The starting design is a 69-residue minibinder with two helices and an arginine-rich front end, and it has no well-defined way of sitting on its target, the delta subunit of ATP synthase from Floccifex (or possibly one domain of it). All structures and binding changes here are a computer model's assessment of predicted interfaces, not measurements.

Target: MVVSFKPYSLALYELAKDKDQVPYYMEQLKKLSDIWKENEDFLKALRHPKITRREKKEWISQLFESELDPLLYRYLLVMVEHDQIGYIPEIYEAFIEVYKEDQNIESVLIESACPLSEDQIRQIKTVIEKKLKKNIEVRTNVVPELIAGVRVRTKDFVLDNSMLSRISNLKEKLENAY

Starting binder: MPRRRRRRRRKRRELRAARREARRRAREVLELLDSGDDGEEAREAVREALEELVEAMKQVIRYLRELSR

Q: What happens when the binder takes two mutations, leucine 33 to alanine in its first helix and leucine 64 to phenylalanine in its second?

A: Predicted binding is about the same. This candidate does find a position, with Ala33 against the target's His48 and Phe64 against its Asp34 and Ile35, but those contacts bring no advantage, and the start remains the running best.

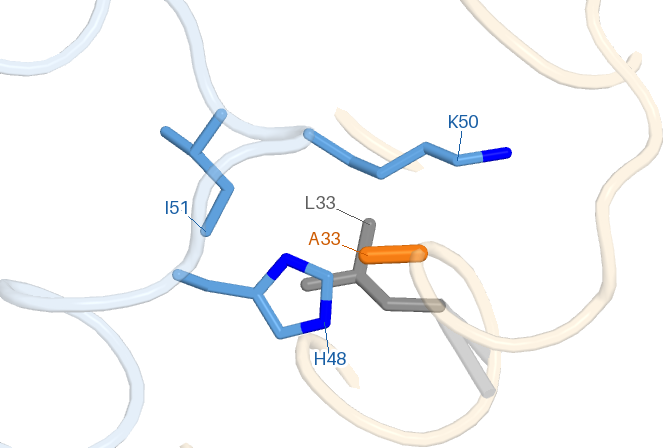
Leucine 33 to alanine near His48, Lys50 and Ile51, with the old side chain gray, the new one orange and target residues blue. Throughout, dashed lines are the polar contacts of just the one model drawn; the text counts only contacts that most of the models share.

Q: How about leucine 30 to phenylalanine with arginine 65 to asparagine?

A: The candidate is predicted to bind more weakly. It adds a ring to the first helix and removes a charge from the second, but with no reliable placement, contacts cannot say why it suffers.

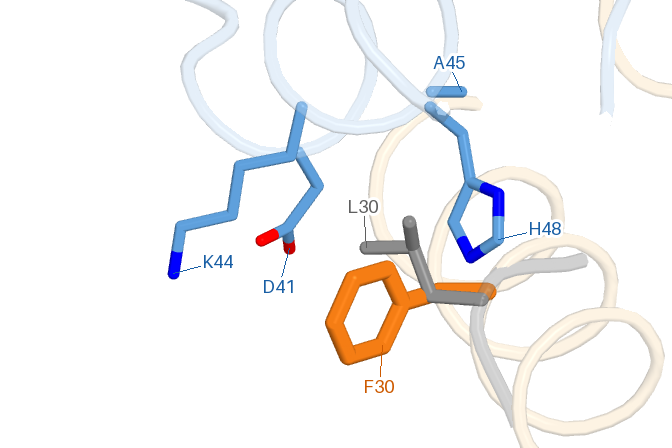
Leucine 30 to phenylalanine, with the target's Asp41, Lys44, Ala45 and His48.

Q: What do alanine 26 to isoleucine and leucine 30 to glutamine do?

A: They are predicted to destabilize the complex. One first-helix position grows bulkier and the other turns polar, while the binding position stays uncertain.

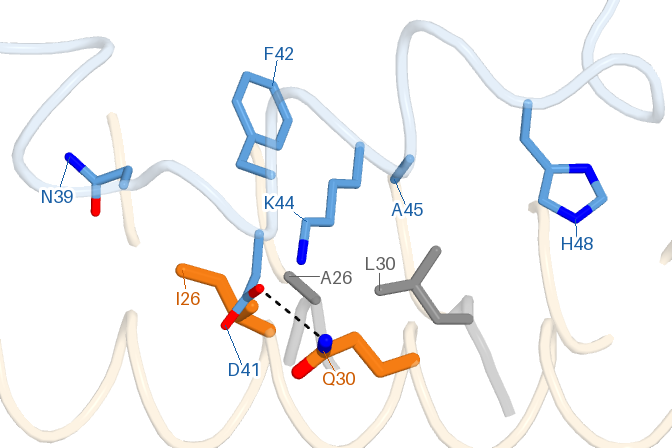
Alanine 26 to isoleucine and leucine 30 to glutamine, near the target's Asp41, Phe42, Lys44 and Ala45.

Q: And alanine 26 to methionine with leucine 33 to arginine?

A: This pair is inferior by the score. Both new side chains are long and flexible, and neither can be assigned a dependable partner on the target.

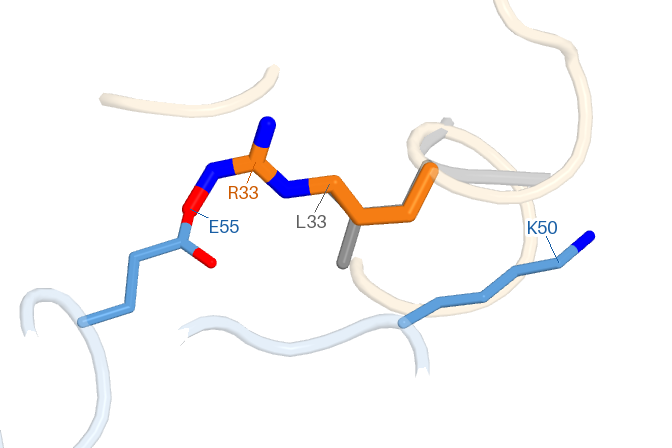
Leucine 33 to arginine near the target's Lys50 and Glu55, with the old binder laid onto the new pose.

Q: In the second helix, what comes of leucine 53 to phenylalanine and lysine 58 to proline?

A: Weaker binding is predicted, again without a settled pose. Proline tends to disrupt helices, a plausible cause, though the phenylalanine could also contribute.

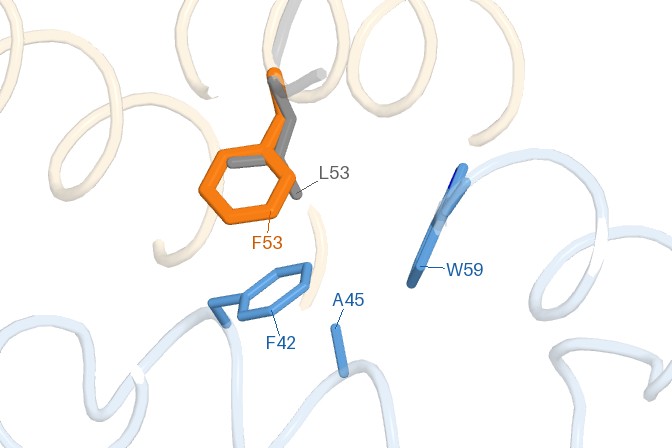
Leucine 53 to phenylalanine, with the target's Phe42, Ala45 and Trp59.

Q: What does alanine 26 to glycine do alone?

A: It leaves the score essentially level. Losing the methyl group seems to matter little in a binder whose placement is still unresolved.

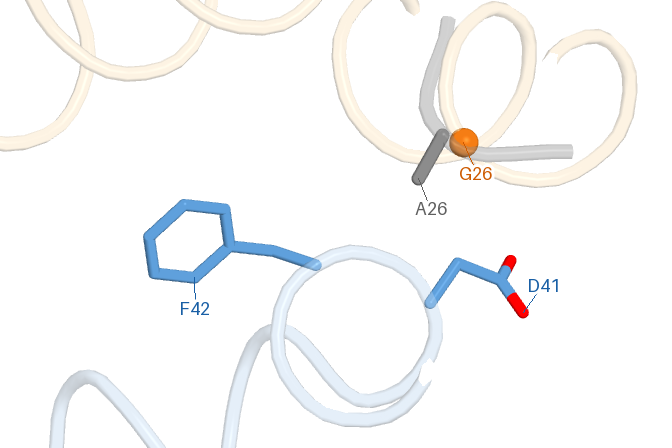
Alanine 26 to glycine beside the target's Asp41 and Phe42.

Q: How does glutamate 31 to alanine fare alongside valine 54 to isoleucine?

A: The predicted stability of the complex hardly changes. The binder does settle, with Ile54 against the target's Trp59, Gln62 and Leu63 and Ala31 making no lasting contact, but the start stays the running best.

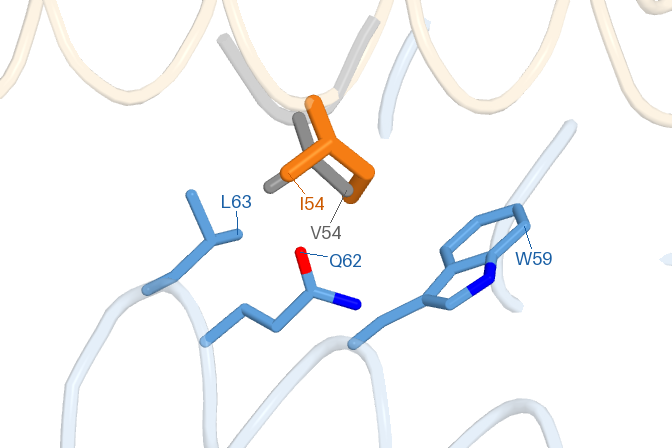
Valine 54 to isoleucine, with the target's Trp59, Gln62 and Leu63.

Q: What if leucine 30 to phenylalanine is paired with serine 68 to arginine?

A: The candidate roughly ties with the running best, and its pose remains uncertain. Phe30 fared worse alongside Asn65, so the accompanying mutation appears to matter.

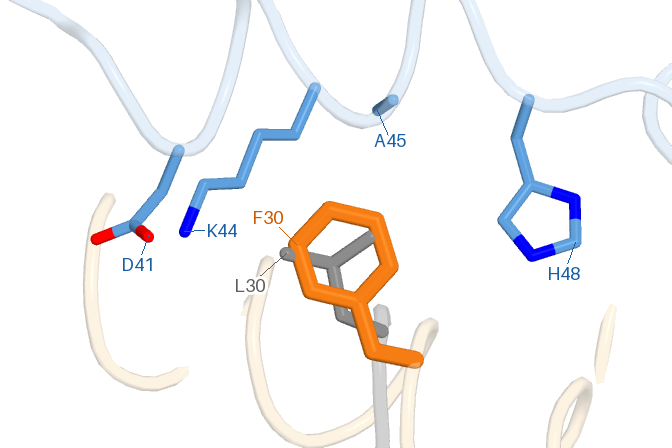
Leucine 30 to phenylalanine near the target's Asp41, Lys44, Ala45 and His48.

Q: What follows from alanine 26 to threonine and arginine 27 to glutamine?

A: The complex is predicted to be destabilized. Threonine suits helices less well than alanine, and glutamine gives up a positive charge, but there are no trustworthy contacts to test either explanation.

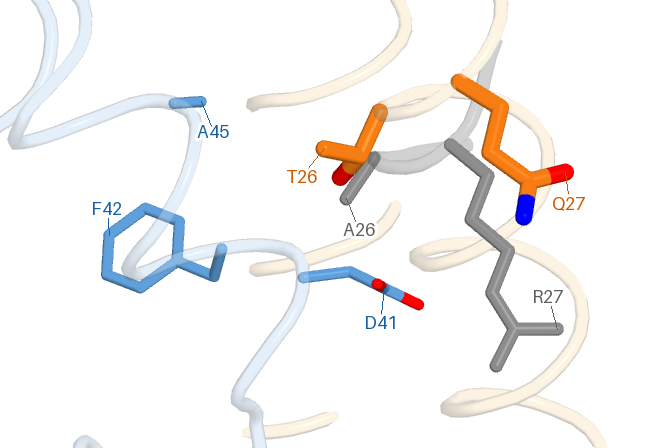
Alanine 26 to threonine and arginine 27 to glutamine, with the target's Asp41, Phe42 and Ala45.

Q: What about leucine 64 to histidine by itself?

A: It is predicted to bind more tightly and becomes the running best. The previously unplaced binder now has a defined pose, with His64 resting on the target's Ile35. A ring that can both pack and form hydrogen bonds may suit this spot, where the target's acidic Asp34 and Glu38 flank the isoleucine.

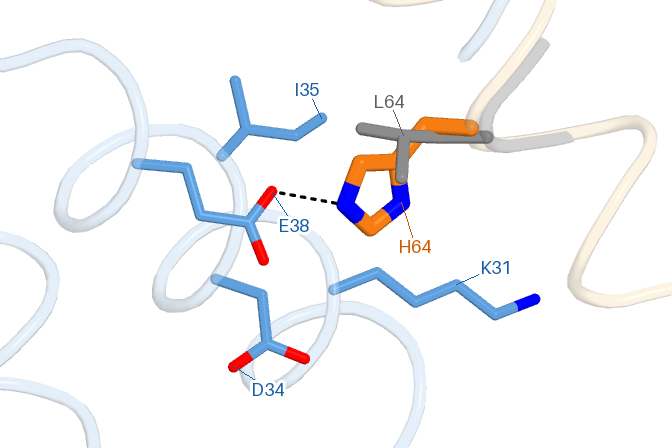
Leucine 64 to histidine, with the target's Lys31, Asp34, Ile35 and Glu38.

Q: With His64 in place, what do leucine 33 to lysine and leucine 53 to tyrosine do?

A: They are predicted to destabilize the complex severely. Binder Leu33 lay against the target's His48, Lys50 and Ile51, with a hydrogen bond involving the backbone to that lysine, and binder Leu53 touched the target's Phe42. Now the defined pose is gone. A positive charge beside the target's lysine could be responsible, as could the bulky tyrosine.

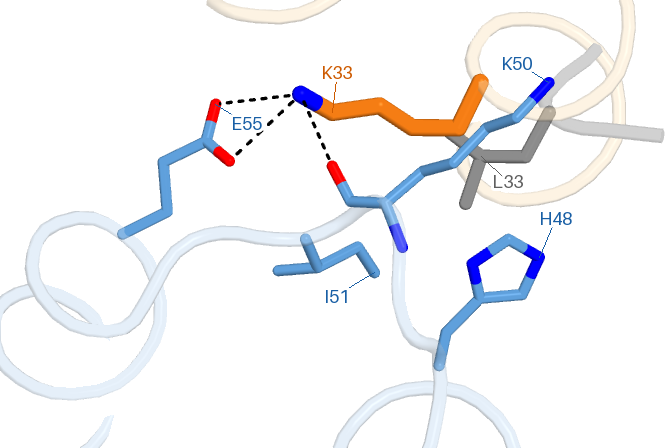
Leucine 33 to lysine near the target's His48, Lys50, Ile51 and Glu55.

Q: How do leucine 50 to lysine and valine 54 to isoleucine work together?

A: The candidate is predicted to bind far more tightly, and both mutations join His64 in the running best. Binder Leu50 touched the target's Ile51 and Trp59. The lysine leaves Ile51, keeps Trp59 and forms a salt bridge with the target's Glu55, so both its hydrocarbon stem and its charged tip find partners.

Ile54 retains the valine's contacts with the target's Trp59 and Gln62 and extends to Leu63, while binder Leu53 also reaches Trp59. Charge pairing and fuller packing may both help; neither mutation is tested alone.

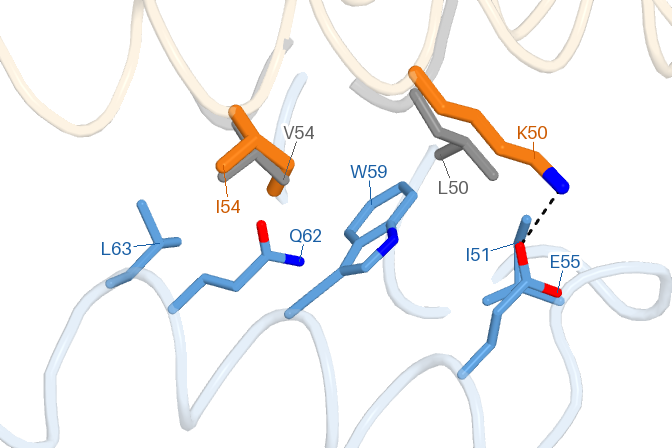
Leucine 50 to lysine and valine 54 to isoleucine, with the target's Ile51, Glu55, Trp59, Gln62 and Leu63.

Q: What is the effect of alanine 26 to glycine with isoleucine 61 to valine?

A: The score is about even, so neither is kept. Gly26 only grazes the target's Asp41, where alanine packed, and Val61 holds the target's Phe64 and Glu67 but loses Leu63. Binder His64 also loses a hydrogen bond to the target's Glu38. New contacts, from binder Leu30 to Asp41 and binder Lys58 to Leu63, may compensate.

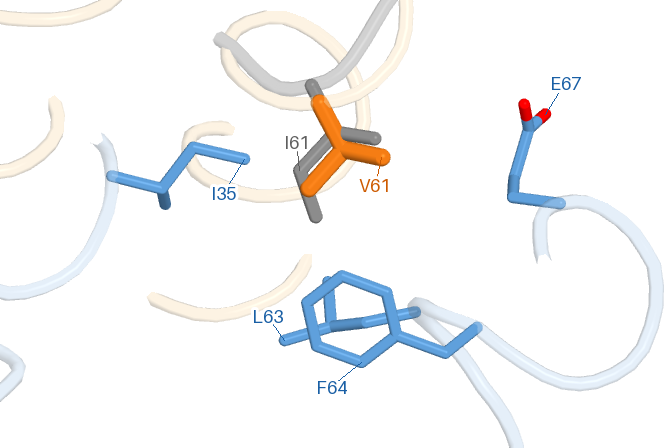
Isoleucine 61 to valine, with the target's Ile35, Leu63, Phe64 and Glu67.

Q: What does leucine 53 to phenylalanine do as a single mutation?

A: It is far inferior by the score. The ring keeps the leucine's contacts with the target's Phe42 and Trp59 and adds Ala45, but binder Met57 loses the target's Asn39. Perhaps the ring is too large and displaces its neighbors, which would fit the earlier losses involving phenylalanine and tyrosine here.

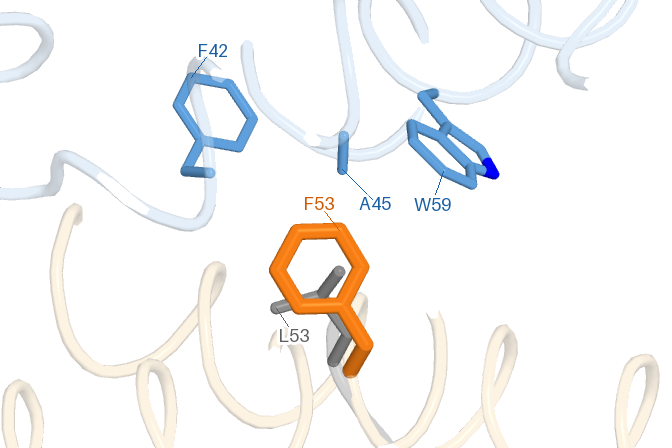
Leucine 53 to phenylalanine among the target's Phe42, Ala45 and Trp59.

Q: And the binder's aspartate 34 to glutamate?

A: Predicted binding is essentially unchanged, and aspartate stays. The longer acid preserves the hydrogen bond to the target's His48 and also leans on that residue, while binder Arg19 gains a hydrogen bond to the backbone of the target's Glu38. Either acid appears to serve.

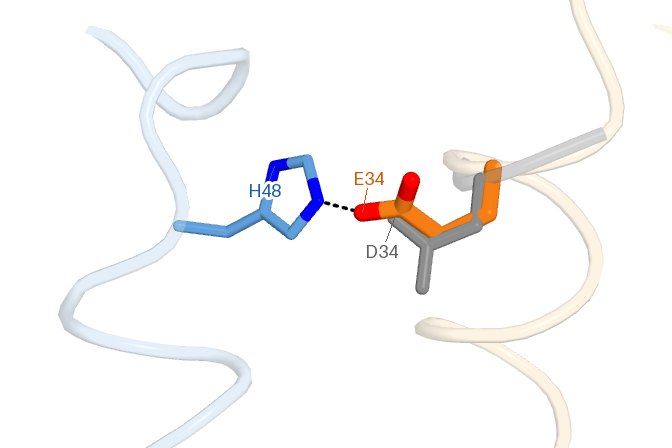
Aspartate 34 to glutamate beside the target's His48.

Q: What happens with alanine 26 to glycine and leucine 33 to proline?

A: Much weaker binding is predicted. Gly26 again just brushes the target's Asp41. Pro33 scarcely reaches the target's Lys50, giving up the leucine's hydrogen bond and its packing on His48 and Ile51. Binder Asp34 trades its bond to His48 for a salt bridge with that lysine. Since glycine was tolerated before, the helix-disrupting proline is the likelier cause.

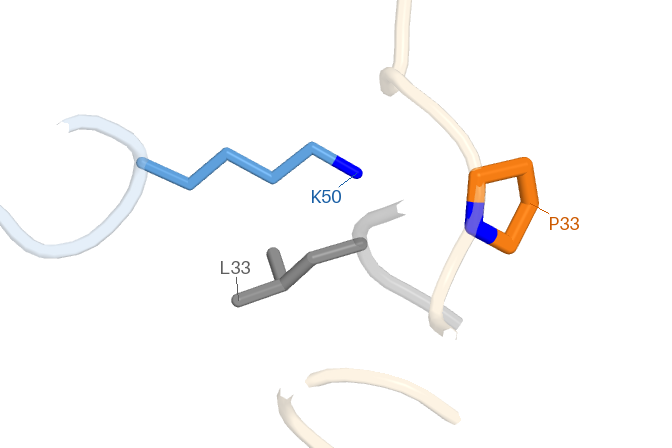
Leucine 33 to proline near the target's Lys50, with the old binder laid onto the new pose.

Q: How does leucine 30 to histidine combine with leucine 53 to phenylalanine?

A: The pair is predicted to destabilize the complex greatly. His30 touches the target's Lys44 and Ala45 just as leucine did, and Phe53 again adds Ala45. However, binder Arg27 loses its salt bridge to the target's Asp41, and binder Ile61 leaves Glu67. Phe53 alone was already very costly, so histidine's share is unclear.

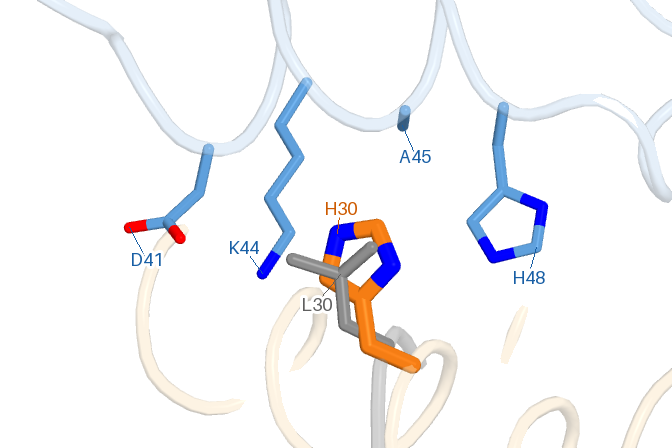
Leucine 30 to histidine, with the target's Asp41, Lys44, Ala45 and His48.

Q: What about arginine 23 to tyrosine with methionine 57 to threonine?

A: This candidate is markedly inferior by the score. Tyr23 still touches the target's Asp41 but offers that acid no positive charge. The shorter Thr57 keeps the target's Phe42 and Leu63 but misses Asn39, which methionine reached. Lost charge, lost reach or both could explain the drop.

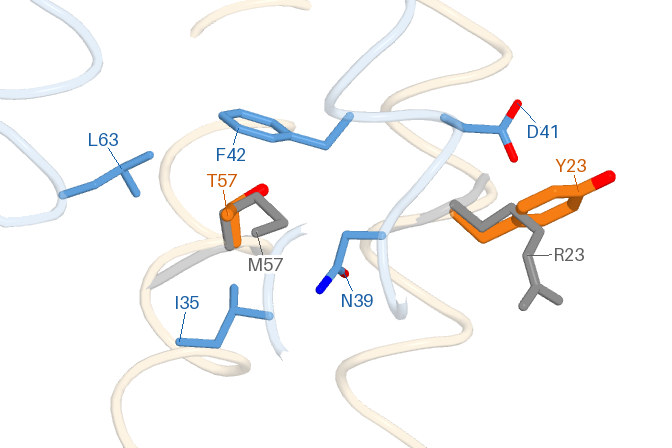
Arginine 23 to tyrosine and methionine 57 to threonine, near the target's Asn39, Asp41, Phe42 and Leu63.

The best design overall carries leucine 50 to lysine, valine 54 to isoleucine and leucine 64 to histidine. It is predicted to bind far more tightly than the start, through a confidently modelled interface.

Final binder: MPRRRRRRRRKRRELRAARREARRRAREVLELLDSGDDGEEAREAVREAKEELIEAMKQVIRYHRELSR

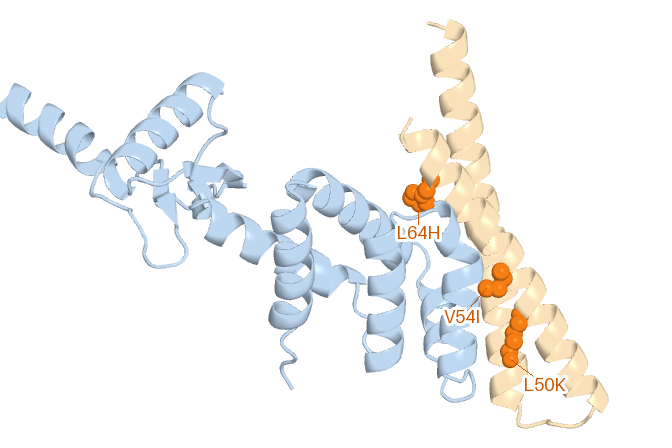
The final complex, with the target pale blue, the binder pale orange and the side chains that differ from the start as orange spheres.

For this target, the predictions favor non-aromatic hydrophobic side chains at binder positions 53, 54, 57 and 61, covering the target's Phe42, Trp59, Leu63 and Phe64. On the first helix, binder Leu30 meets the target's Lys44 and Ala45, and Leu33 covers its loop at His48, Lys50 and Ile51, with an acid at binder position 34 bonding to His48.

Around that core, they favor polar partners for the target's acids: binder Lys50 for Glu55, Arg27 and nearby Arg23 for Asp41, Arg65 for Glu67, and His64 for Glu38 and the adjacent Ile35. The clearest thing to avoid is an aromatic ring at binder position 53. Proline within the helices, positive charge at 33, larger residues at 26 and a short side chain at 57 also look unfavorable, though that evidence comes only from paired mutations.